# Designing a minibinder against a CinA C-terminal domain

A tryptophan on a strand was the landmark of this site, lying near a helix that carried phenylalanine, tyrosine and arginine. The target was a CinA C-terminal domain-containing protein from Anaerolinea, possibly a single domain of it, and the binder was a helical protein of 68 residues. All structures and effects were computed, with a prediction rather than an assay deciding each outcome.

Target sequence: MTKENEEILSLSREVGDLLRQHGWYLVTAESCTGGLVGNWITDIPGSSDYYLGGVIAYANEVKQALLGVSASSLAQFGAVSPEVAREMASGIRHLFSQKFPIEKLVGIGVTGVAGPGGGTPQKPVGLVWIAVEAPQVQRVERFLWQGDRRQNKAFSAYRALSLLKEELLAWEESTHGKR

Starting binder: MKSLAEIEALPEEAQVEAVRDYLEENGLDVPDVEEFVKDNLPFLVMLMFFGDASDARKAYRKWRRRRR

Predicted structure:
Amino acid sequence: MTKENEEILSLSREVGDLLRQHGWYLVTAESCTGGLVGNWITDIPGSSDYYLGGVIAYANEVKQALLGVSASSLAQFGAVSPEVAREMASGIRHLFSQKFPIEKLVGIGVTGVAGPGGGTPQKPVGLVWIAVEAPQVQRVERFLWQGDRRQNKAFSAYRALSLLKEELLAWEESTHGKR
Amino acid sequence: MKSLAEIEALPEEAQVEAVRDYLEENGLDVPDVEEFVKDNLPFLVMLMFFGDASDARKAYRKWRRRRR
């Protein structure tokens, strides 16, 4: 177990604690991270209390069919874009809303170019968009990584979880006095 | 050394200082290190915990070539 694994486990545990405190469920829509976000969350014993599952939408057709990402967004902005990341996070929440109240669902959407190929001047290797959608909170962030393929996937998965942690903390503060 | 979570919680300028100190301690002693860090801050913060000094030097060479 390395130093980086300790950071991952600590963050994953913190996210789980916050989700339990809110009574929320996490659902994930992953592309370039290949399932790493879900993998790291499920490394925590008892994570089935708050993690429901996700989709690895590696193909655009899967983003459309399972997550409802619009054909127009894919055509106009491409898969690696803030628009598609946002639609992935929203789509995974709506997919699970068939069985769970949407106001208890938190979604992550991750789309990017892990490399070593697949980049363009406008969308270089290492470009990743990460969206987090929680009740009354929506955030989309851009990252540009310069690691190798495996590093870029890991950096993206870590930042997805750290962004979720930030939004859970901020949301709690903004709504603290309402209940 | 601060944990990754602690670094991420710092104001941006403090993060820049932490990354710069890390790079200097690991042998990246160049006059434009602060500009390099500011331009690449999220990546270099992650690299402190998920990479090593050779990764930082490689990234610096790519960054410098683009500025030439």

Each variant was built on and compared with the incumbent, the best design up to that point. Substitutions always refer to the binder.

## Helix 3 and the aromatic surface

The first variant changed methionine 46 to phenylalanine, phenylalanine 49 to arginine and phenylalanine 50 to methionine, all in helix 3. With these made, predicted recognition of the target deteriorated sharply. Met46 had rested against the target's Trp145, Phe155, Tyr158 and Arg159, Phe49 against its Glu7, and Phe50 against its Glu4, Ile8, Phe155 and Tyr158. No reliable pose emerged, so the loss could not be traced to one side chain.

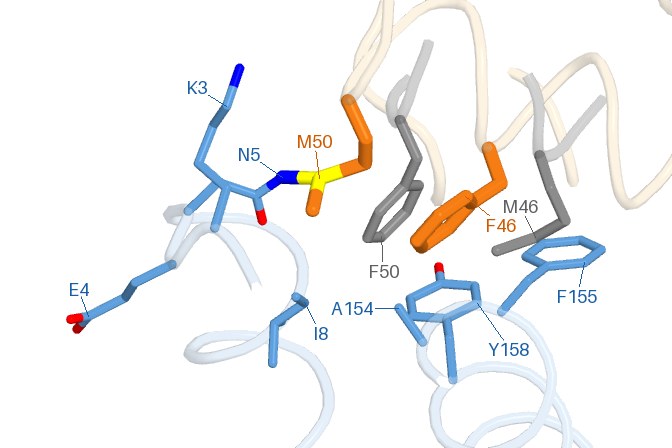
Phenylalanine 50 to methionine and methionine 46 to phenylalanine near target Ile8, Phe155 and Tyr158, with old side chains gray, new ones orange and target residues blue. In every panel, a dashed line is a polar contact in that particular model; the text follows the consensus of the predictions, so the two can differ.

On the same helix, the next variant changed proline 42 to aspartate, phenylalanine 43 to tyrosine and phenylalanine 49 to tyrosine. The predicted binding outcome was a gain, and this became the incumbent. Asp42 touched the target's Trp145 as well as Phe143. Tyr43 kept the packing on target Trp145, Gln146 and Phe155, reached Gly147, and hydrogen-bonded to the Gln146 backbone, as a hydroxyl allows. Tyr49 stayed on target Glu7, while the binder's Glu8 gained a hydrogen bond to target Ser162. The three substitutions shared the credit.

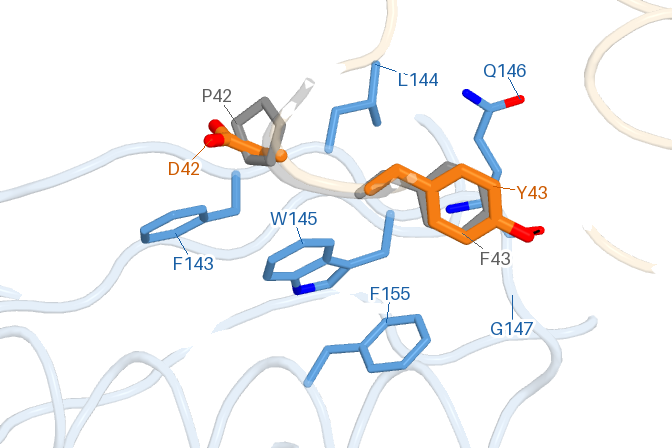
Phenylalanine 43 to tyrosine and proline 42 to aspartate beside target Phe143, Trp145, Gln146 and Phe155.

## The rim of the interface

When aspartate 55 to glutamine was tested in helix 4, it came out ahead in the prediction and was carried forward. Both residues hydrogen-bonded to the target's Gln151, and the binder's Tyr43 lost its touch on target Gly147, so the contacts did not explain the gain. A longer, neutral amide may simply have suited this spot better than a carboxylate.

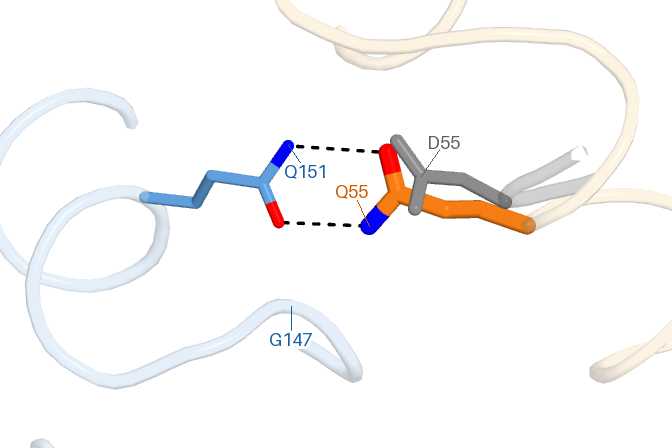
Aspartate 55 to glutamine near target Gly147 and Gln151.

With alanine 5 to aspartate, tyrosine 49 to phenylalanine and lysine 62 to arginine, modelled recognition deteriorated. In helix 1, Ala5 had only grazed the target. Asp5 formed a salt bridge with target Lys165 but sat close to target Glu14, where repulsion may have offset the benefit. Position 49 still lay on target Lys3 and Glu7, and position 62 in helix 4 still only brushed target Gln146.

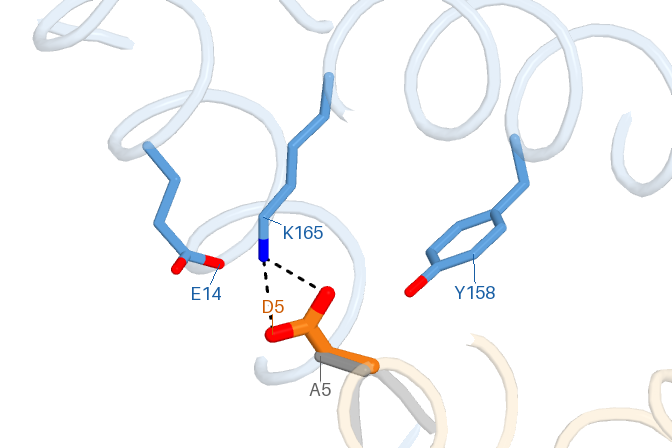
Alanine 5 to aspartate among target Glu14, Tyr158 and Lys165.

For arginine 68 to glutamine, at the binder's C-terminus, the predicted outcome was a wash, and the incumbent stayed. Neither side chain made a lasting contact with the target, which probably explained why the charge mattered so little.

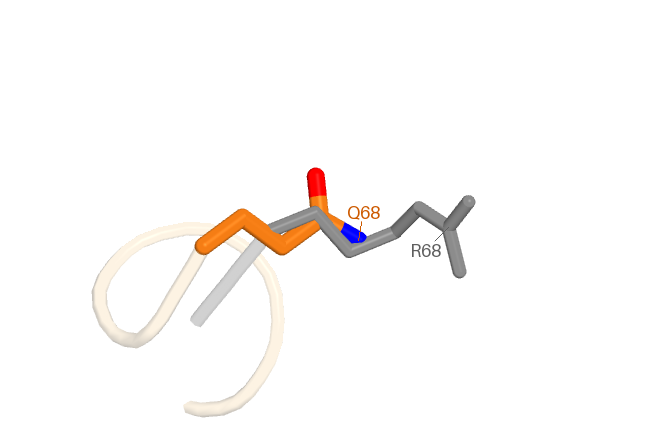
Arginine 68 to glutamine, with no target residue near enough to draw.

Tested alone, tyrosine 49 to asparagine was predicted to fall far behind the incumbent. The ring had lain against the target's Lys3 and Glu7, whereas the short amide only skimmed these and Glu4. Lysine and glutamate have nonpolar stems beneath their charges, and a broad ring probably covered them in a way asparagine could not.

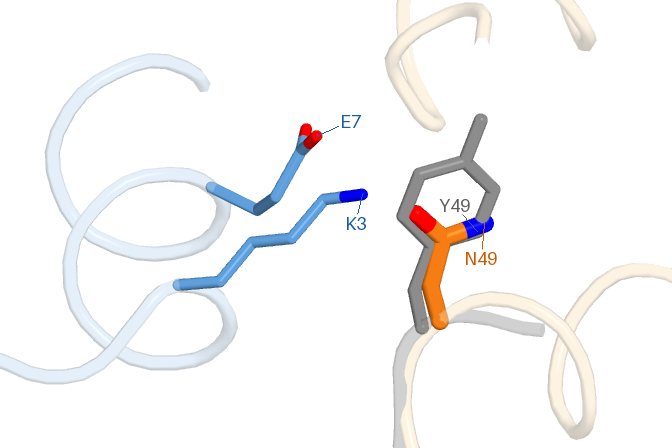
Tyrosine 49 to asparagine beside target Lys3 and Glu7.

## Helix 1 and the neighborhood of target Arg159

Once methionine 1 to tyrosine, glutamate 8 to aspartate and phenylalanine 50 to arginine were made, predicted recognition deteriorated severely. Tyr1 found no stable contact. Asp8 kept the salt bridge to target Arg159 but lost the bond to Ser162 and approached the like charge of target Glu166. Arg50 paired with target Glu4 but gave up Ile8 and Tyr158, possibly a poor trade of nonpolar packing for charge. The binder's Asn40 and Gln55 also lost their hydrogen bonds.

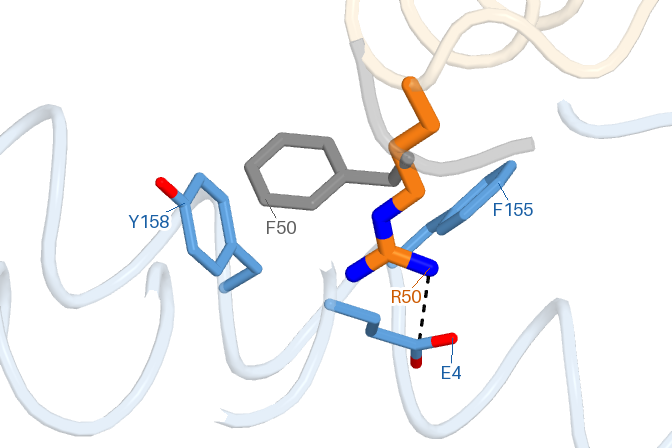
Phenylalanine 50 to arginine near target Glu4, Phe155 and Tyr158, with the old binder laid onto the new pose.

For glutamate 8 to histidine with glycine 51 to glutamine, the computed outcome was a heavy loss. Glu8 had bonded to target Arg159 and Ser162, and Gly51, in the loop after helix 3, had grazed target Gln151. The variant could not be placed with confidence. Histidine may have fitted poorly, or the loop may have needed glycine's flexibility.

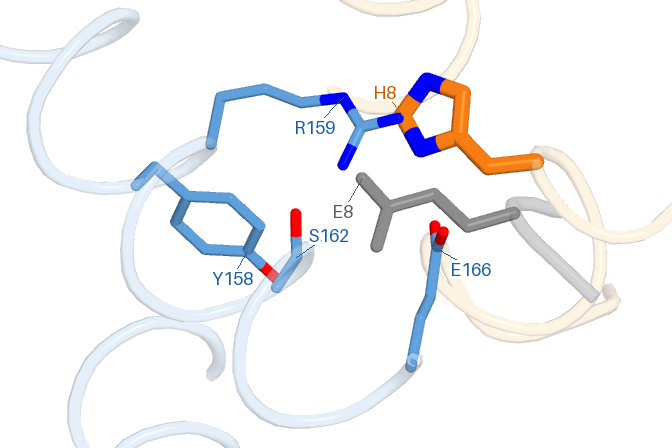
Glutamate 8 to histidine near target Tyr158, Arg159, Ser162 and Glu166.

Glutamate 8 to leucine, tested with tyrosine 43 to leucine, was predicted to come out ahead and became the incumbent. Leu8 replaced the salt bridge and hydrogen bond with packing against target Arg159, suggesting that this arginine could serve as a nonpolar surface. Leu43 held target Trp145 and Gln146 but lost Phe155 and the backbone bond. The binder's Leu47 picked up Phe155, while its Asn40 lost the bond to Gln146. Neither substitution's share could be separated.

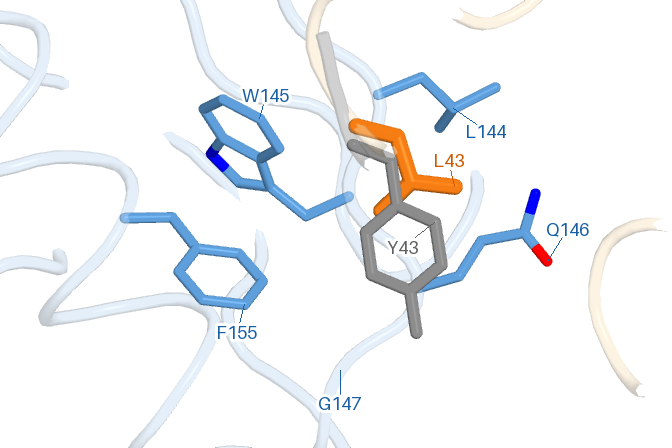
Tyrosine 43 to leucine beside target Trp145, Gln146 and Phe155.

With leucine 8 to glutamate, alanine 14 to glutamate and aspartate 42 to proline, recognition was predicted to deteriorate greatly. Glu8 recovered its bonds to target Arg159 and Ser162, and position 14 in helix 2 stayed clear of the target. Pro42 retained target Phe143 and Trp145 but lacked the salt bridge that Asp42 made with Arg159 in the incumbent. The arginine may have been better served by a charge from position 42 and packing from position 8.

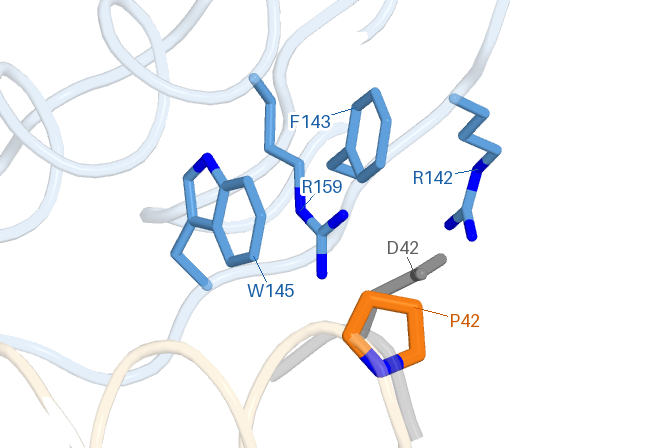
Aspartate 42 to proline near target Phe143, Trp145 and Arg159.

## The target's strand and adjoining loop

The predicted outcome for arginine 20 to leucine, leucine 43 to tyrosine and aspartate 52 to serine was a gain, and all three were kept. Tyr43 regained target Phe155 and the hydrogen bond to the Gln146 backbone. The binder's Asn40 bonded to Gln146 again, while its Leu47 drew back from Phe155. Positions 20, in helix 2, and 52, in a loop, had no persistent target contacts. Tyrosine offered the most visible explanation, but the other two could have acted through the binder's fold or charge.

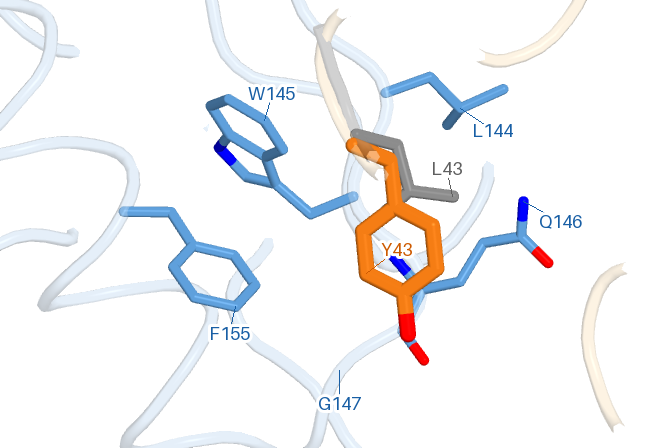
Leucine 43 to tyrosine beside target Trp145, Gln146 and Phe155.

## Packing along the target's helices

When leucine 8 to phenylalanine and phenylalanine 50 to tyrosine were tested together, they fell far behind in the prediction. Phe8 touched target Tyr158 and Arg159, as Leu8 had. Tyr50 hydrogen-bonded to the target's Glu4 backbone and reached Glu7, but left Ile8 and Tyr158. The binder's Met46 lost target Arg159, and its Tyr49 lost target Glu7. The added bulk may have disturbed an already close fit.

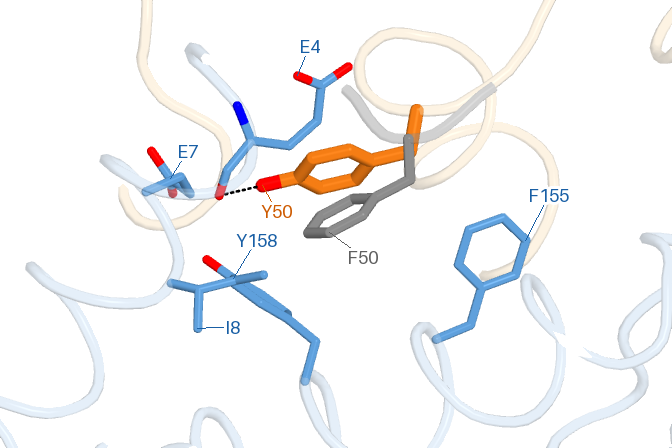
Phenylalanine 50 to tyrosine among target Glu4, Glu7, Ile8, Phe155 and Tyr158.

After aspartate 42 to methionine, methionine 46 to glutamate and glutamine 55 to tyrosine, modelled recognition deteriorated steeply. No dependable pose was found. The substitutions removed the charge paired with target Arg159 and the amide bonded to target Gln151. They also put a carboxylate where methionine had lain among the target's aromatic rings, plausibly a costly place to bury one.

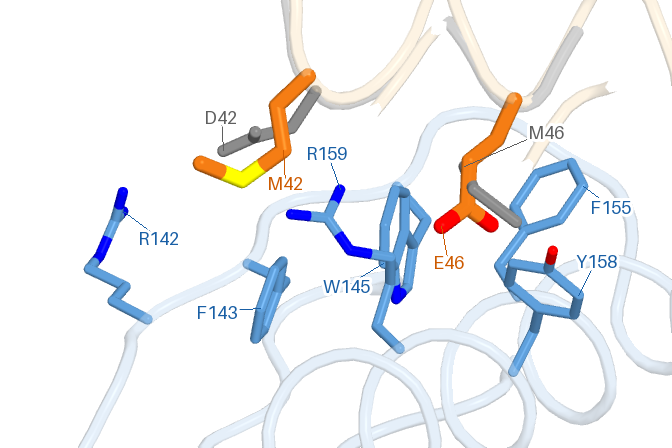
Methionine 46 to glutamate and aspartate 42 to methionine near target Phe143, Trp145, Phe155, Tyr158 and Arg159.

For asparagine 40 to glutamine and leucine 47 to phenylalanine in helix 3, with alanine 59 to leucine in helix 4, the predicted outcome was a large loss. Gln40 lost the hydrogen bond to target Gln146. Phe47 and Leu59 turned glancing contacts into packing on target Phe155 and Gln146, respectively. The binder's Tyr43 and Lys62 gained hydrogen bonds, but its Asp42 lost the salt bridge and its Phe50 lost a backbone bond to target Gln151. The larger side chains may have shifted the binder off its seat.

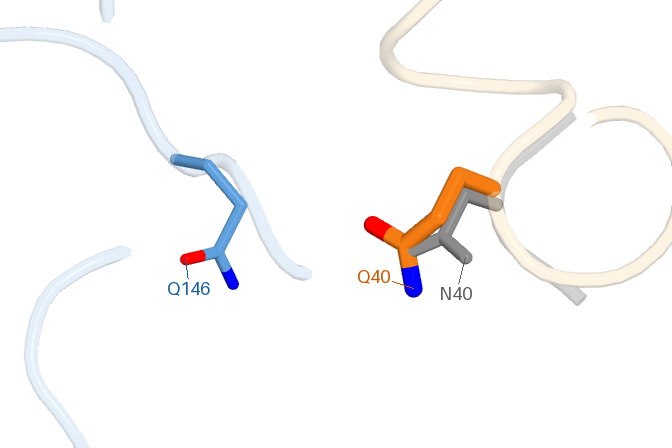
Asparagine 40 to glutamine beside target Gln146.

Leucine 4 to tyrosine with leucine 8 to phenylalanine was predicted to finish far behind the incumbent. Tyr4 kept the contacts with target Glu7 and Tyr158 and added Leu11, while Phe8 kept Arg159 but lost Tyr158. In helix 3, Asp42 and Met46 lost their contacts with target Arg159, and Tyr49 lost target Glu7. Two rings on helix 1 may have propped the neighboring helix away.

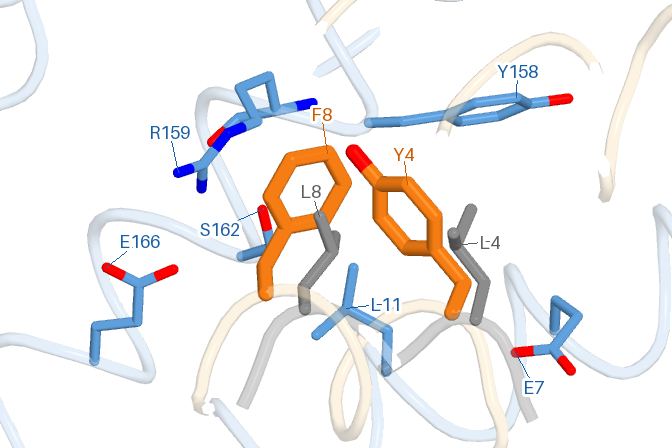
Leucine 4 to tyrosine and leucine 8 to phenylalanine near target Glu7, Leu11, Tyr158 and Arg159.

With leucine 4 to methionine, phenylalanine 50 to tyrosine and alanine 59 to isoleucine, predicted recognition deteriorated sharply. Leu4 and Phe50 had both rested on target Tyr158, and Ala59 had just brushed target Gln146. The pose was too uncertain to interpret, though Tyr50 had also appeared in an earlier losing combination.

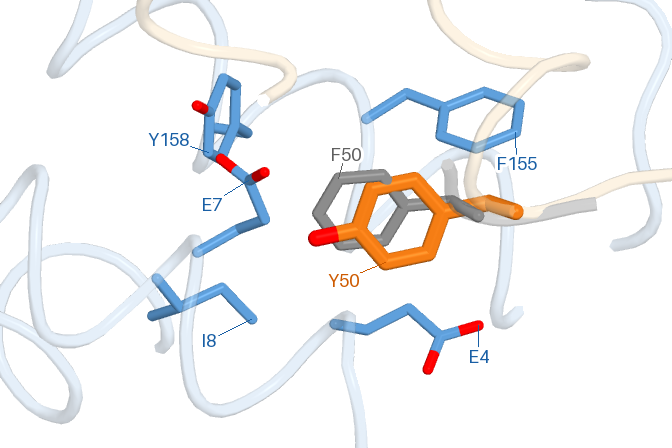
Phenylalanine 50 to tyrosine near target Glu4, Ile8, Phe155 and Tyr158.

## What the target wants from a binder

The best design came from the eleventh variant. It was predicted to bind far better than the start, with a confidently modelled interface, and differed by Leu8, Leu20, Asp42, Tyr43, Tyr49, Ser52 and Gln55.

Final binder: MKSLAEILALPEEAQVEAVLDYLEENGLDVPDVEEFVKDNLDYLVMLMYFGSASQARKAYRKWRRRRR

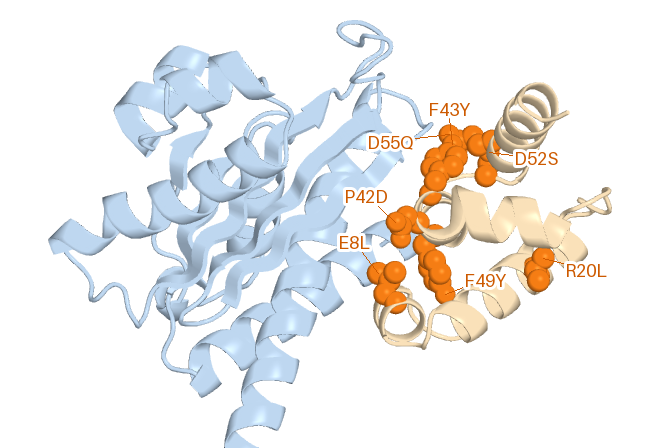
The final complex, with the target pale blue, the binder pale orange and side chains that differ from the start as orange spheres.

The predictions favored a nonpolar center, with the binder's Met46 and Phe50 against target Phe155 and Tyr158, flanked by leucines at positions 4 and 8. Around it, they favored Asp42 to pair with target Arg159, Tyr43 to cover target Trp145 and bond to the Gln146 backbone, and Asn40 and Gln55 as amide partners for target Gln146 and Gln151. Position 49 favored an aromatic ring over target Lys3 and Glu7. Only the preferences at positions 49 and 55 rested on single substitutions; the others were inferred from combinations.

The predictions disfavored a short polar residue at position 49 and, less certainly, charges at 46 or 50, tyrosine at 50, larger rings at 4 and 8, and acids near target Glu14 or Glu166. A new salt bridge or hydrogen bond gave no assurance of a predicted gain, particularly when central packing was lost.